User: The target is an IclR family transcriptional regulator from Actinomycetes.

Target sequence: MSKTLHHGLLVLRVLSEHPQGLTVSELADAVGVHRTVAHRLVRTLEAHQLCRRDHQRRIVLGTGLVSLAEPVQQDLRALARPILDELAETTRATAHLLVREGATRMRALMVVEPRGALVHVSFRPGQTHSIERGSGGIALLAHGPYREGERSEVTEARAKGYAVTTGEVIPAVTGISAAVPPRGGTAAVSIGISVFEYTDLDELGTTVVRAATALGELLD

Starting minibinder: MASILFQKDLNPIVKVEEGKIVEMELFEGKKKIEISEKLRRIFDRIAKGLYKRYPGFKSFHRPIDIPL

Structure prediction before any mutation:
């Protein structure tokens, strides 16, 4: 591990948690480095447009991050957008596209909120959580091989084709997700929705499976 | 962080004791309005779920922000 690179990346992470910006001294404290080191890290990040100073001399994230993020899964996001839009509209629930990161994490790549719902869920895109919690991760685990001691929700998802969890990520919310069929290997992408209640779980599950299957066909 | 969001102009004011709603009002702007059975069920689920995760939880209003 490069300590200097690590601390520079921590500066970016800290800034992402403070949209109003921080002074160099505040960054130094938050990252756990001397003020002189923080100043050099900031200068390097500024040189790459990954941060900038505002009119009050606070450090905020810079527009260079937009360019770095643009090619990230660009085709996947473009193909998924209309599918998620329709899913959110027809179910009147927040629809999401999650990707697996390594062995243990899920990241929300896209979140589409329904129009016209009285109450709905909101996530910030880019949030992560354990693959072991929530319907998206469980849908991916169910697409993989059986594991001794796996949760009953994984076993049920394997049989049904979609995963259901309640209250694990957000209290009162039921997540319903399906793995996007991969071209090869194990599934790494899931589509899902977040609802407070439902009349027919199998109908919602089938709708989510159809959305995930449609995306898989477009990616193939 | 995740949030539970309500349609524009809807403002619930809910008090909770041990996961059960003890006072509840819903406003559209300044006007107090009736709470539908569907929305009542959702509020009951939210109150129960938040208390289970946060035993000191006593009230909510819009938005409902949930640390992840």
């Amino acid at each position: 591990m490069s300590k200097t690179l690590h601390h520079g990346l921590l500066v970016l992470r800290v800034l992402s948690e403070h949209p109003q910006g921080l002074t160099v001294s505040e960054l130094a404290d938050a990252v756990g480095v001397h003020r002189t080191v923080a100043h050099r890290l900031v200068r390097t990040l500024e040189a790459h447009q990954l941060c900038r100073r505002d009119h009050q001399r606070r450090i905020v994230l810079g527009t260079g991050l937009v360019s770095l993020a643009e090619p990230v899964q660009q085709d996947l996001r473009a193909l998924a957008r209309p599918i998620l839009d329709e899913l959110a509209e027809t179910t009147r629930a927040t629809a999401h596209l999650l990707v697996r990161e390594g062995a243990t994490r899920m990241r929300a790549l896209m979140v589409v909120e329904p129009r016209g719902a009285l109450v709905h869920v909101s996530f910030r895109p880019g949030q992560t959580h354990s693959i072991e919690r929530g319907s998206g991760g469980i849908a991916l685990l169910a697409h993989g091989p059986y594991r001794e001691g796996e949760r009953s929700e994984v076993t049920e998802a394997r049989a049904k084709g979609y995963a259901v969890t309640t209250g694990e990520v957000i209290p009162a919310v039921t997540g319903i997700s399906a793995a996007v069929p991969p071209r090869g290997g194990t599934a790494a992408v899931s589509i899902g929705i977040s609802v407070f209640e439902y009349t027919d779980l199998d109908e919602l599950g089938t709708t989510v499976v159809r959305a995930a299957t449609a995306l898989g066909e477009l990616l193939d | 962080m995740a949030s539970i969001l309500f349609q524009k102009d809807l403002n619930p004011i809910v008090k909770v004791e041990e996961g059960k709603i003890v006072e509840m009002e819903l406003f559209e702007g300044k006007k107090k309005i009736e709470i539908s059975e569907k929305l009542r069920r959702i509020f009951d689920r939210i109150a129960k779920g938040l208390y289970k995760r946060y035993p000191g939880f006593k009230s909510f209003h819009r938005p409902i922000d949930i640390p992840l």

Expert: All structures and binding effects discussed here come from computation, not from measurement.

User: As a first step, explain whether the binder variant L5F/L10F/I46F/R53G gains or loses affinity.

Expert: It is predicted to lose a great deal, so the starting design remains the template for further mutations. Binder Leu5 originally lies against target His120 and Ser122, Leu10 grazes target Leu118, Ile46 meets target Phe196, and Arg53 hydrogen-bonds to the target backbone at Gly167, Glu168 and Val169. The variant cannot be placed reliably. Aromatic crowding or the missing arginine could be responsible.

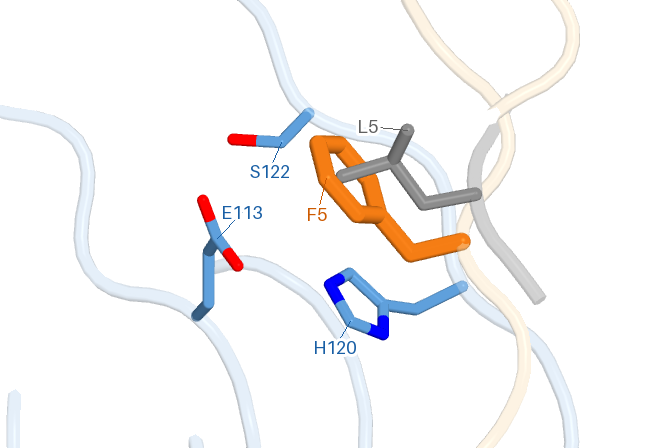
L5F beside target Glu113, His120 and Ser122, with the old side chain gray, the new one orange and target residues blue. Throughout, dashed lines are the polar contacts of just the one model drawn; the text goes by what most predictions agree on, which may be fewer bonds.

User: Does R41K/R53I weaken the interaction?

Expert: Yes, the predicted interaction weakens, and the template stays. Binder Arg41 forms a salt bridge with target Glu197 that the shorter lysine fails to keep, despite its charge. Ile53 still rests against target Pro171, but its side chain cannot donate arginine's hydrogen bonds. Either loss could matter.

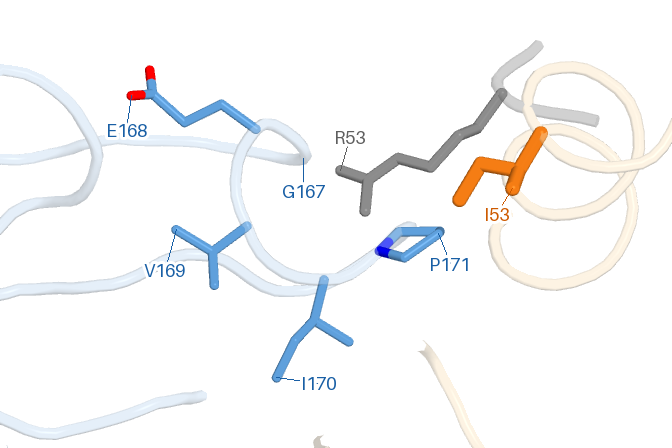
R53I beside the target stretch from Gly167 to Pro171.

User: Predict the consequence of I4N/Q7W/R45Y/L50E for target engagement.

Expert: Probably far weaker engagement, with no dependable binding position, so these are dropped. In the template, Ile4 nestles against target Ile170 and Phe196, Gln7 pairs with target Leu118, Arg45 bonds to the backbone of target Ala172 and Phe196, and Leu50 covers target Pro171. Polar replacements for Ile4 and Leu50 plausibly suit those oily surfaces poorly, though the new aromatics may also contribute.

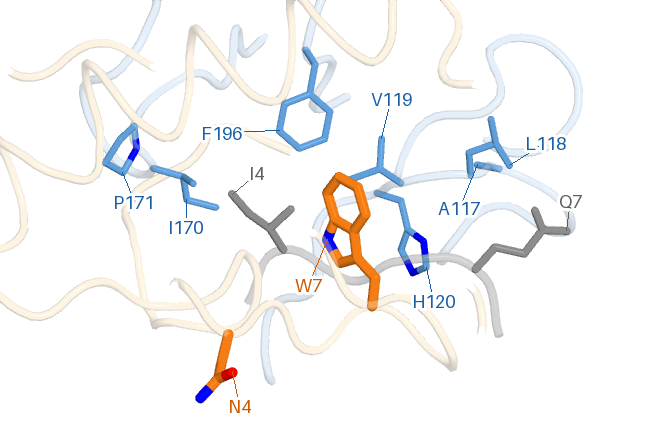
I4N and Q7W laid onto the template's pose, near target Leu118, Ile170 and Phe196.

User: Is binding enhanced by Q7R?

Expert: No, predicted binding is diminished, and the template keeps glutamine. Binder Arg7 preserves both the backbone hydrogen bond and the packing with target Leu118, while binder Arg45 gains contact with target Ala172. These contacts do not explain the decline.

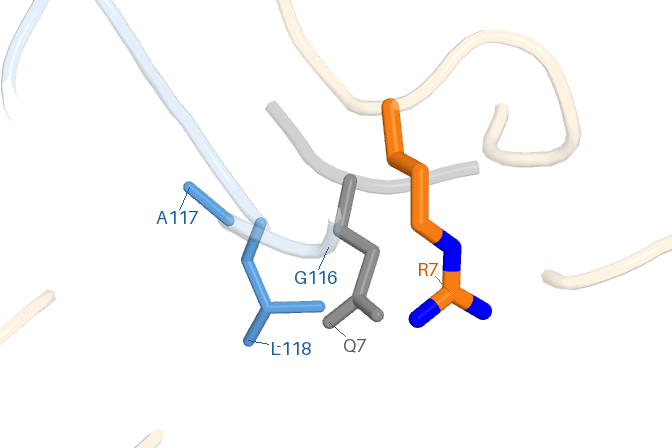
Q7R beside target Gly116, Ala117 and Leu118.

User: If L5M/F6L/L39S/R41I were made, would the binder lose grip?

Expert: Yes, its grip is expected to loosen, so the template stands. Binder Met5 and Leu6 retain their predecessors' contacts with target His120, Ser122 and Val119. Ser39 trades leucine's faint contact with target Val119 for one with Leu118. The clearest loss is the salt bridge to target Glu197, which uncharged Ile41 cannot form, although this step does not isolate it.

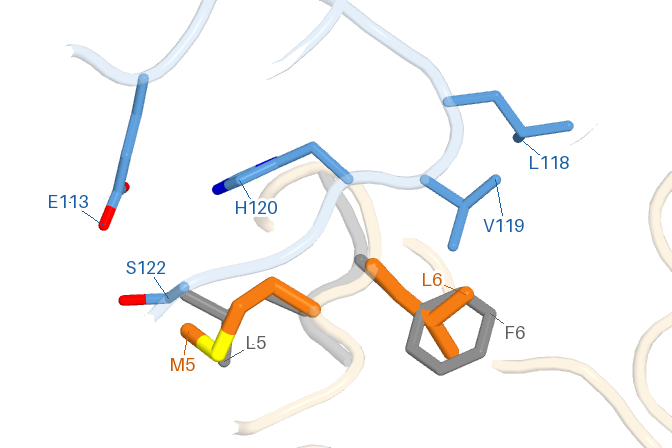
L5M and F6L near target Val119, His120 and Ser122.

User: Explain whether E34P gains or loses affinity compared with the template.

Expert: Neither; predicted affinity is conserved, and the mutation is not adopted. This binder loop position makes no lasting target contact as glutamate or proline, which may be why it tolerates a stiffer, uncharged residue.

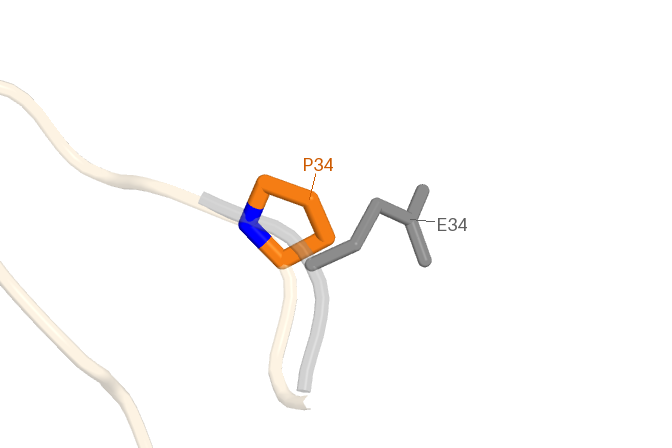
E34P, with no target residue near enough to draw.

User: Does K38E weaken the interaction?

Expert: No, the modelled interaction is essentially unaffected, and the template is unchanged. Lys38, in the binder's helix, only brushes target Glu197. Glutamate puts a like charge nearby, yet any repulsion seems minor, perhaps because water screens it.

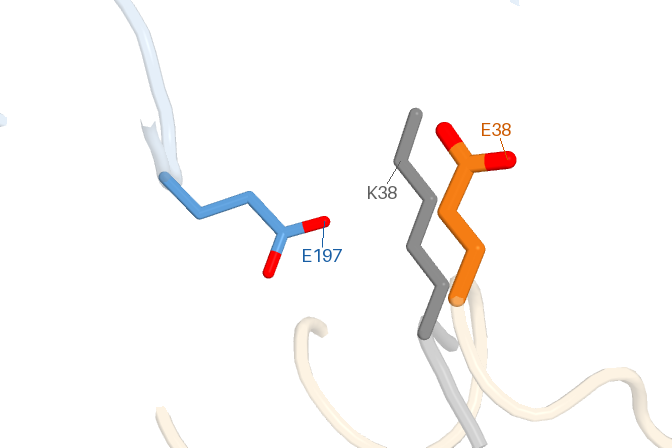
K38E beside target Glu197.

User: What would S3P/R45F do to target engagement?

Expert: Engagement probably becomes far weaker, with no trustworthy placement, and both are discarded. Ser3, in the binder's first strand, makes a backbone hydrogen bond with target Ser122. Proline lacks an amide hydrogen and fits strands poorly. Phenylalanine, meanwhile, cannot reproduce binder Arg45's bonds to the backbone of target Ala172 and Phe196. Either change could undermine the interface.

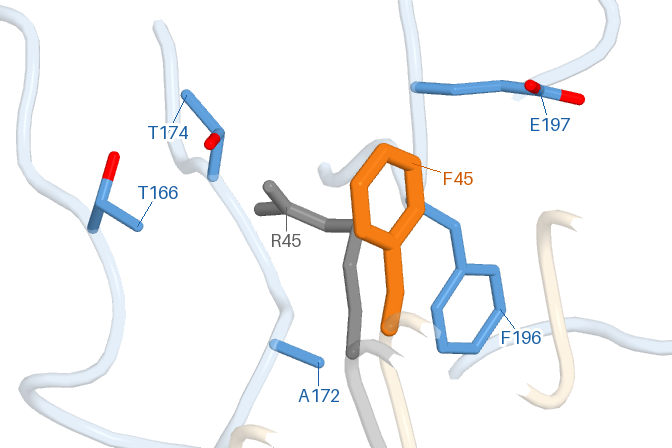
R45F near target Ala172, Phe196 and Glu197.

User: Is binding enhanced by R41H/R53L?

Expert: No, it is predicted to diminish, so both arginines stay. Binder His41 only skims target Glu197, without the salt bridge. Leu53 keeps contact with target Pro171 but gives up the backbone bonds, and binder Leu50 slips off that proline. New contacts from binder Gln7 to target Gly116 and Ala117 apparently do not compensate.

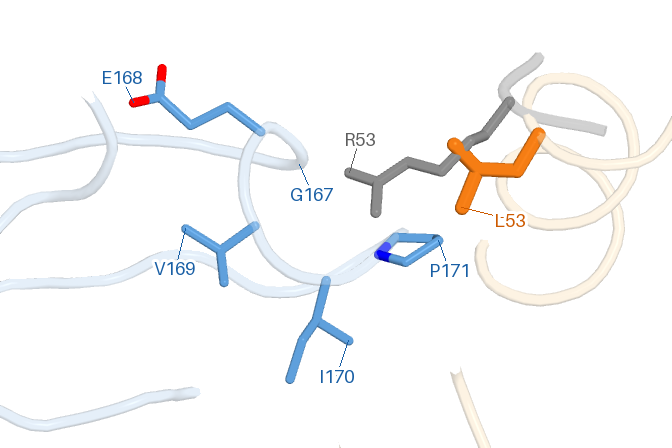
R53L beside the target stretch from Gly167 to Pro171.

User: Would M1Y/Q7F cost the binder its grip?

Expert: Its grip is predicted to loosen, and neither is kept. Binder Met1's backbone hydrogen bond to target Gln127 gives way to glancing contacts between Tyr1 and target Phe123, Arg124 and Gln127. Phe7 stays paired with target Leu118 and spreads across Gly116 and Ala117. The lost bond may outweigh the added packing, but their effects cannot be separated.

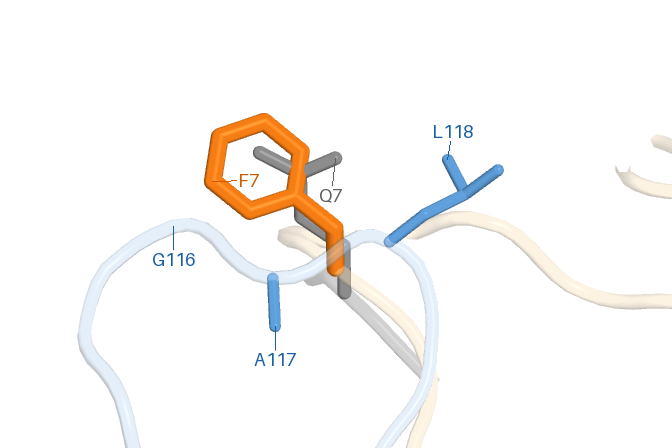
Q7F beside target Gly116, Ala117 and Leu118.

User: Explain whether Q7R/I13K/S36P/K38E gains or loses affinity.

Expert: It gains predicted affinity and becomes the template. Binder Pro36 reaches target Leu118, where serine had no lasting contact, and binder Leu39 settles against target Val119. Arg7 keeps glutamine's contacts, position 13 stays off the interface, and Glu38 again sits near target Glu197. Alone, Q7R was unfavorable and K38E neutral, so the new hydrophobic packing is a plausible explanation, but no single mutation can be credited.

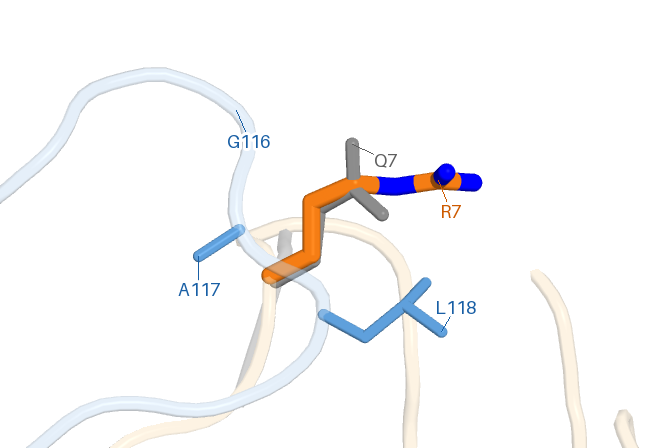
Q7R near target Gly116, Ala117 and Leu118.

User: Does L5I/L68G weaken the interaction?

Expert: No, the computed interaction is about the same, and the template stays. Binder Ile5 keeps leucine's backbone bond to target His120 and its packing with His120 and Ser122. Gly68 sheds the binder tail's light contacts, including those with target Arg133 and Val169, while binder Ile66 gains target Ile170. The terminal side chain appears dispensable here.

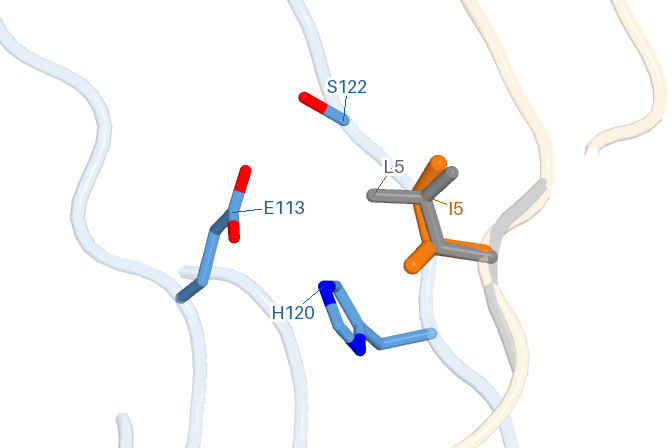
L5I beside target Glu113, His120 and Ser122.

User: Predict the consequence of I46Y for target engagement.

Expert: Probably weaker engagement, so isoleucine is retained. Ile46, in the binder's helix, sits against target Phe196, whereas tyrosine shifts to target Ile170 and Pro171. Binder Ile66 also picks up target Ile170, and Leu68 gains a backbone bond to target Arg133. The decline despite these additions suggests that a compact hydrophobic fit against Phe196 is worth more.

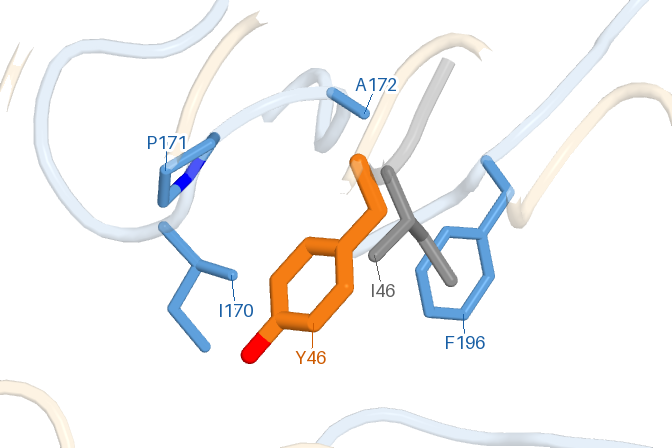
I46Y among target Ile170, Pro171, Ala172 and Phe196.

User: Is binding enhanced by L50M?

Expert: Yes, predicted binding is enhanced, and Met50 joins the template. Both leucine and methionine at this binder helix position lie against target Pro171, so no new partner accounts for the gain. The longer, more flexible methionine may fit the proline ring better while keeping the contact nonpolar.

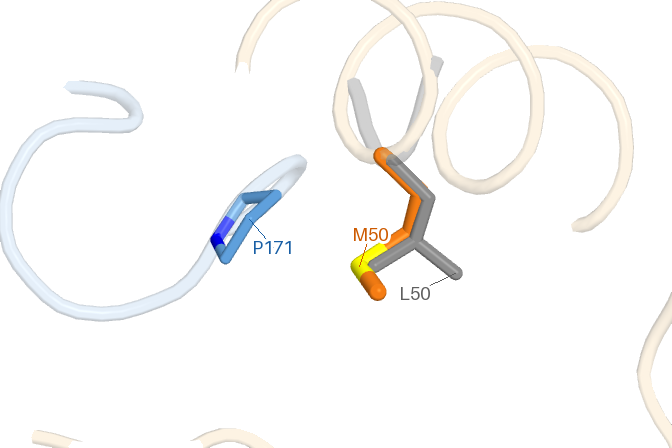
L50M beside target Pro171.

User: If I46K/R53M were made, would it lose grip?

Expert: Yes, its grip is expected to loosen drastically, with no credible bound arrangement, so both are rejected. Lysine brings a charge where binder Ile46 meets target Phe196. Methionine removes binder Arg53's nearness to the like-charged target Arg133, but also its bonds to the backbone of target Gly167, Glu168 and Val169. The buried charge, the lost bonds or both could be responsible.

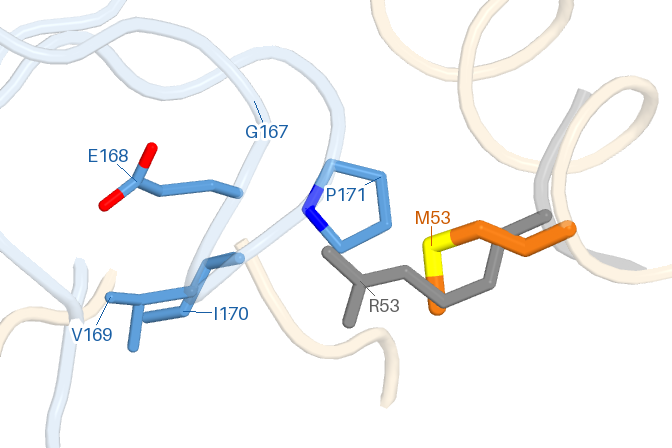
R53M laid onto the template's pose, beside target Gly167 through Pro171.

User: Does I4P/L5M/I42F/L68N gain or lose affinity?

Expert: It loses much of its predicted affinity and cannot be positioned with confidence, so the template holds. Proline may distort the binder strand where Ile4 meets target Ile170 and Phe196, and phenylalanine may crowd Ile42's place against target Val119 and Phe196. The other mutations seem less suspect: Met5 kept its target contacts in an earlier step, and Leu68 only grazes the target.

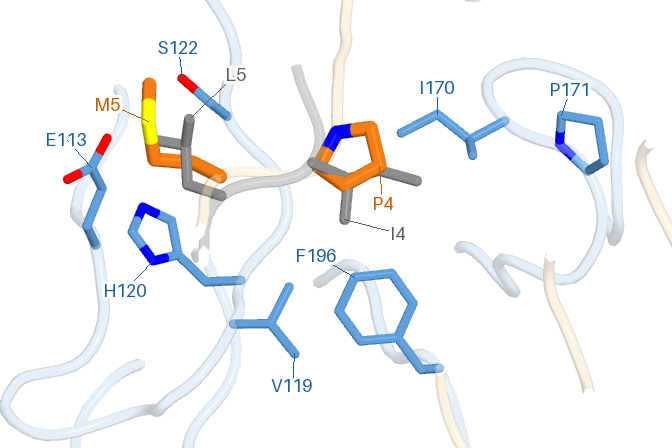
L5M and I4P near target His120, Ser122, Ile170 and Phe196.

User: Does L10F/L39F weaken the interaction?

Expert: Yes, it weakens the predicted interaction, and both leucines remain. Binder Phe10 presses against target Leu118, which leucine only brushed. Phe39 adds that same partner to its contact with target Val119, and binder Arg7 gains target Ala117. The extra contacts leave the loss unexplained, though the bulky rings might strain the binder's own packing.

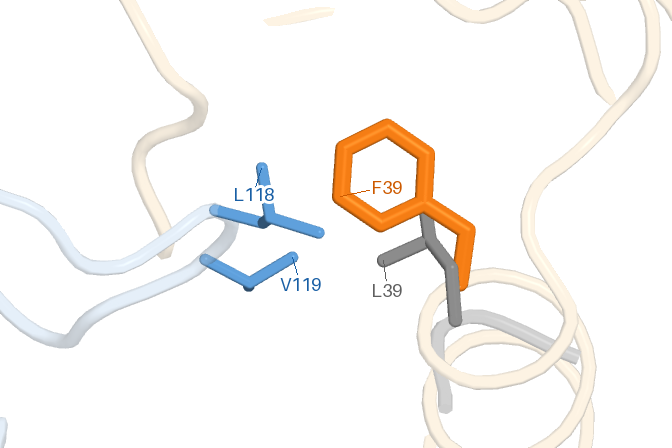
L39F beside target Leu118 and Val119.

User: Predict the consequence of H61G/P63R for target engagement.

Expert: Probably stronger engagement, and this variant becomes the template. Neither binder position, 61 in a loop or 63 in a strand, holds a target contact before or after. Elsewhere, binder Leu10 gains packing with target Leu118 as Pro36 loses it. An indirect adjustment of the fold is possible, but the contacts do not establish a cause.

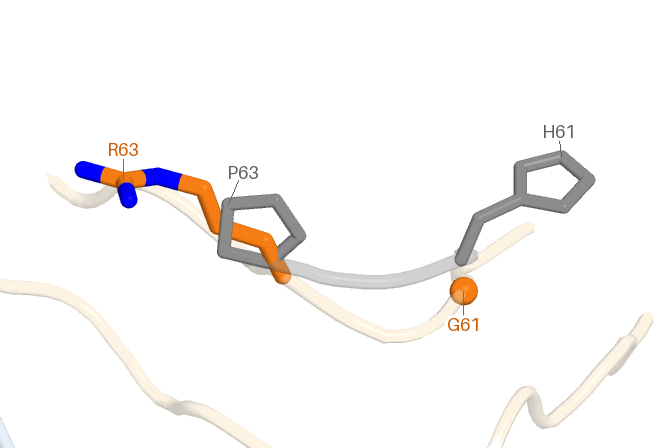
H61G and P63R, with no target residue near enough to draw.

User: Which design is best overall, and what does this target want from a binder?

Expert: The best carries Q7R/I13K/S36P/K38E/L50M/H61G/P63R. It is predicted to bind far better than the starting design, with a confidently modelled interface.

Final sequence: MASILFRKDLNPKVKVEEGKIVEMELFEGKKKIEIPEELRRIFDRIAKGMYKRYPGFKSFGRRIDIPL

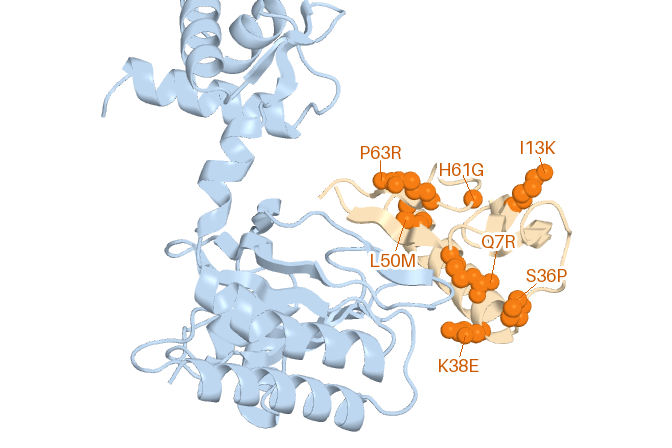
The final complex, with the target pale blue, the binder pale orange and side chains that differ from the start as orange spheres.

The predictions favor a binder strand whose positions 3, 5 and adjoining 7 pair backbones with target Ser122, His120 and Leu118. Leucine or isoleucine suits position 5, while variants with proline at 3 or 4 fare very poorly.

They also favor closely fitted hydrophobic side chains: binder Ile4, Ile42 and Ile46 around target Phe196, Phe6 against target Val119, Leu10 and Leu39 by target Leu118, and Met50 and Ile66 against target Pro171. Methionine at 50 is the only improvement shown in isolation.

Arginine appears preferred at binder position 41, for the salt bridge to target Glu197, and at 45 and 53, for hydrogen bonds to the target backbone. Every variant replacing one does worse, although always alongside other mutations.

The predictions argue against polar or charged residues at binder positions 4, 46 and 50, and larger aromatics at 10, 39, 42 and 46, mostly on evidence from combined mutations. Added contacts alone do not ensure better predicted binding, and the gains here come from designs that preserve the strand pairing, hydrophobic fit and arginine anchors.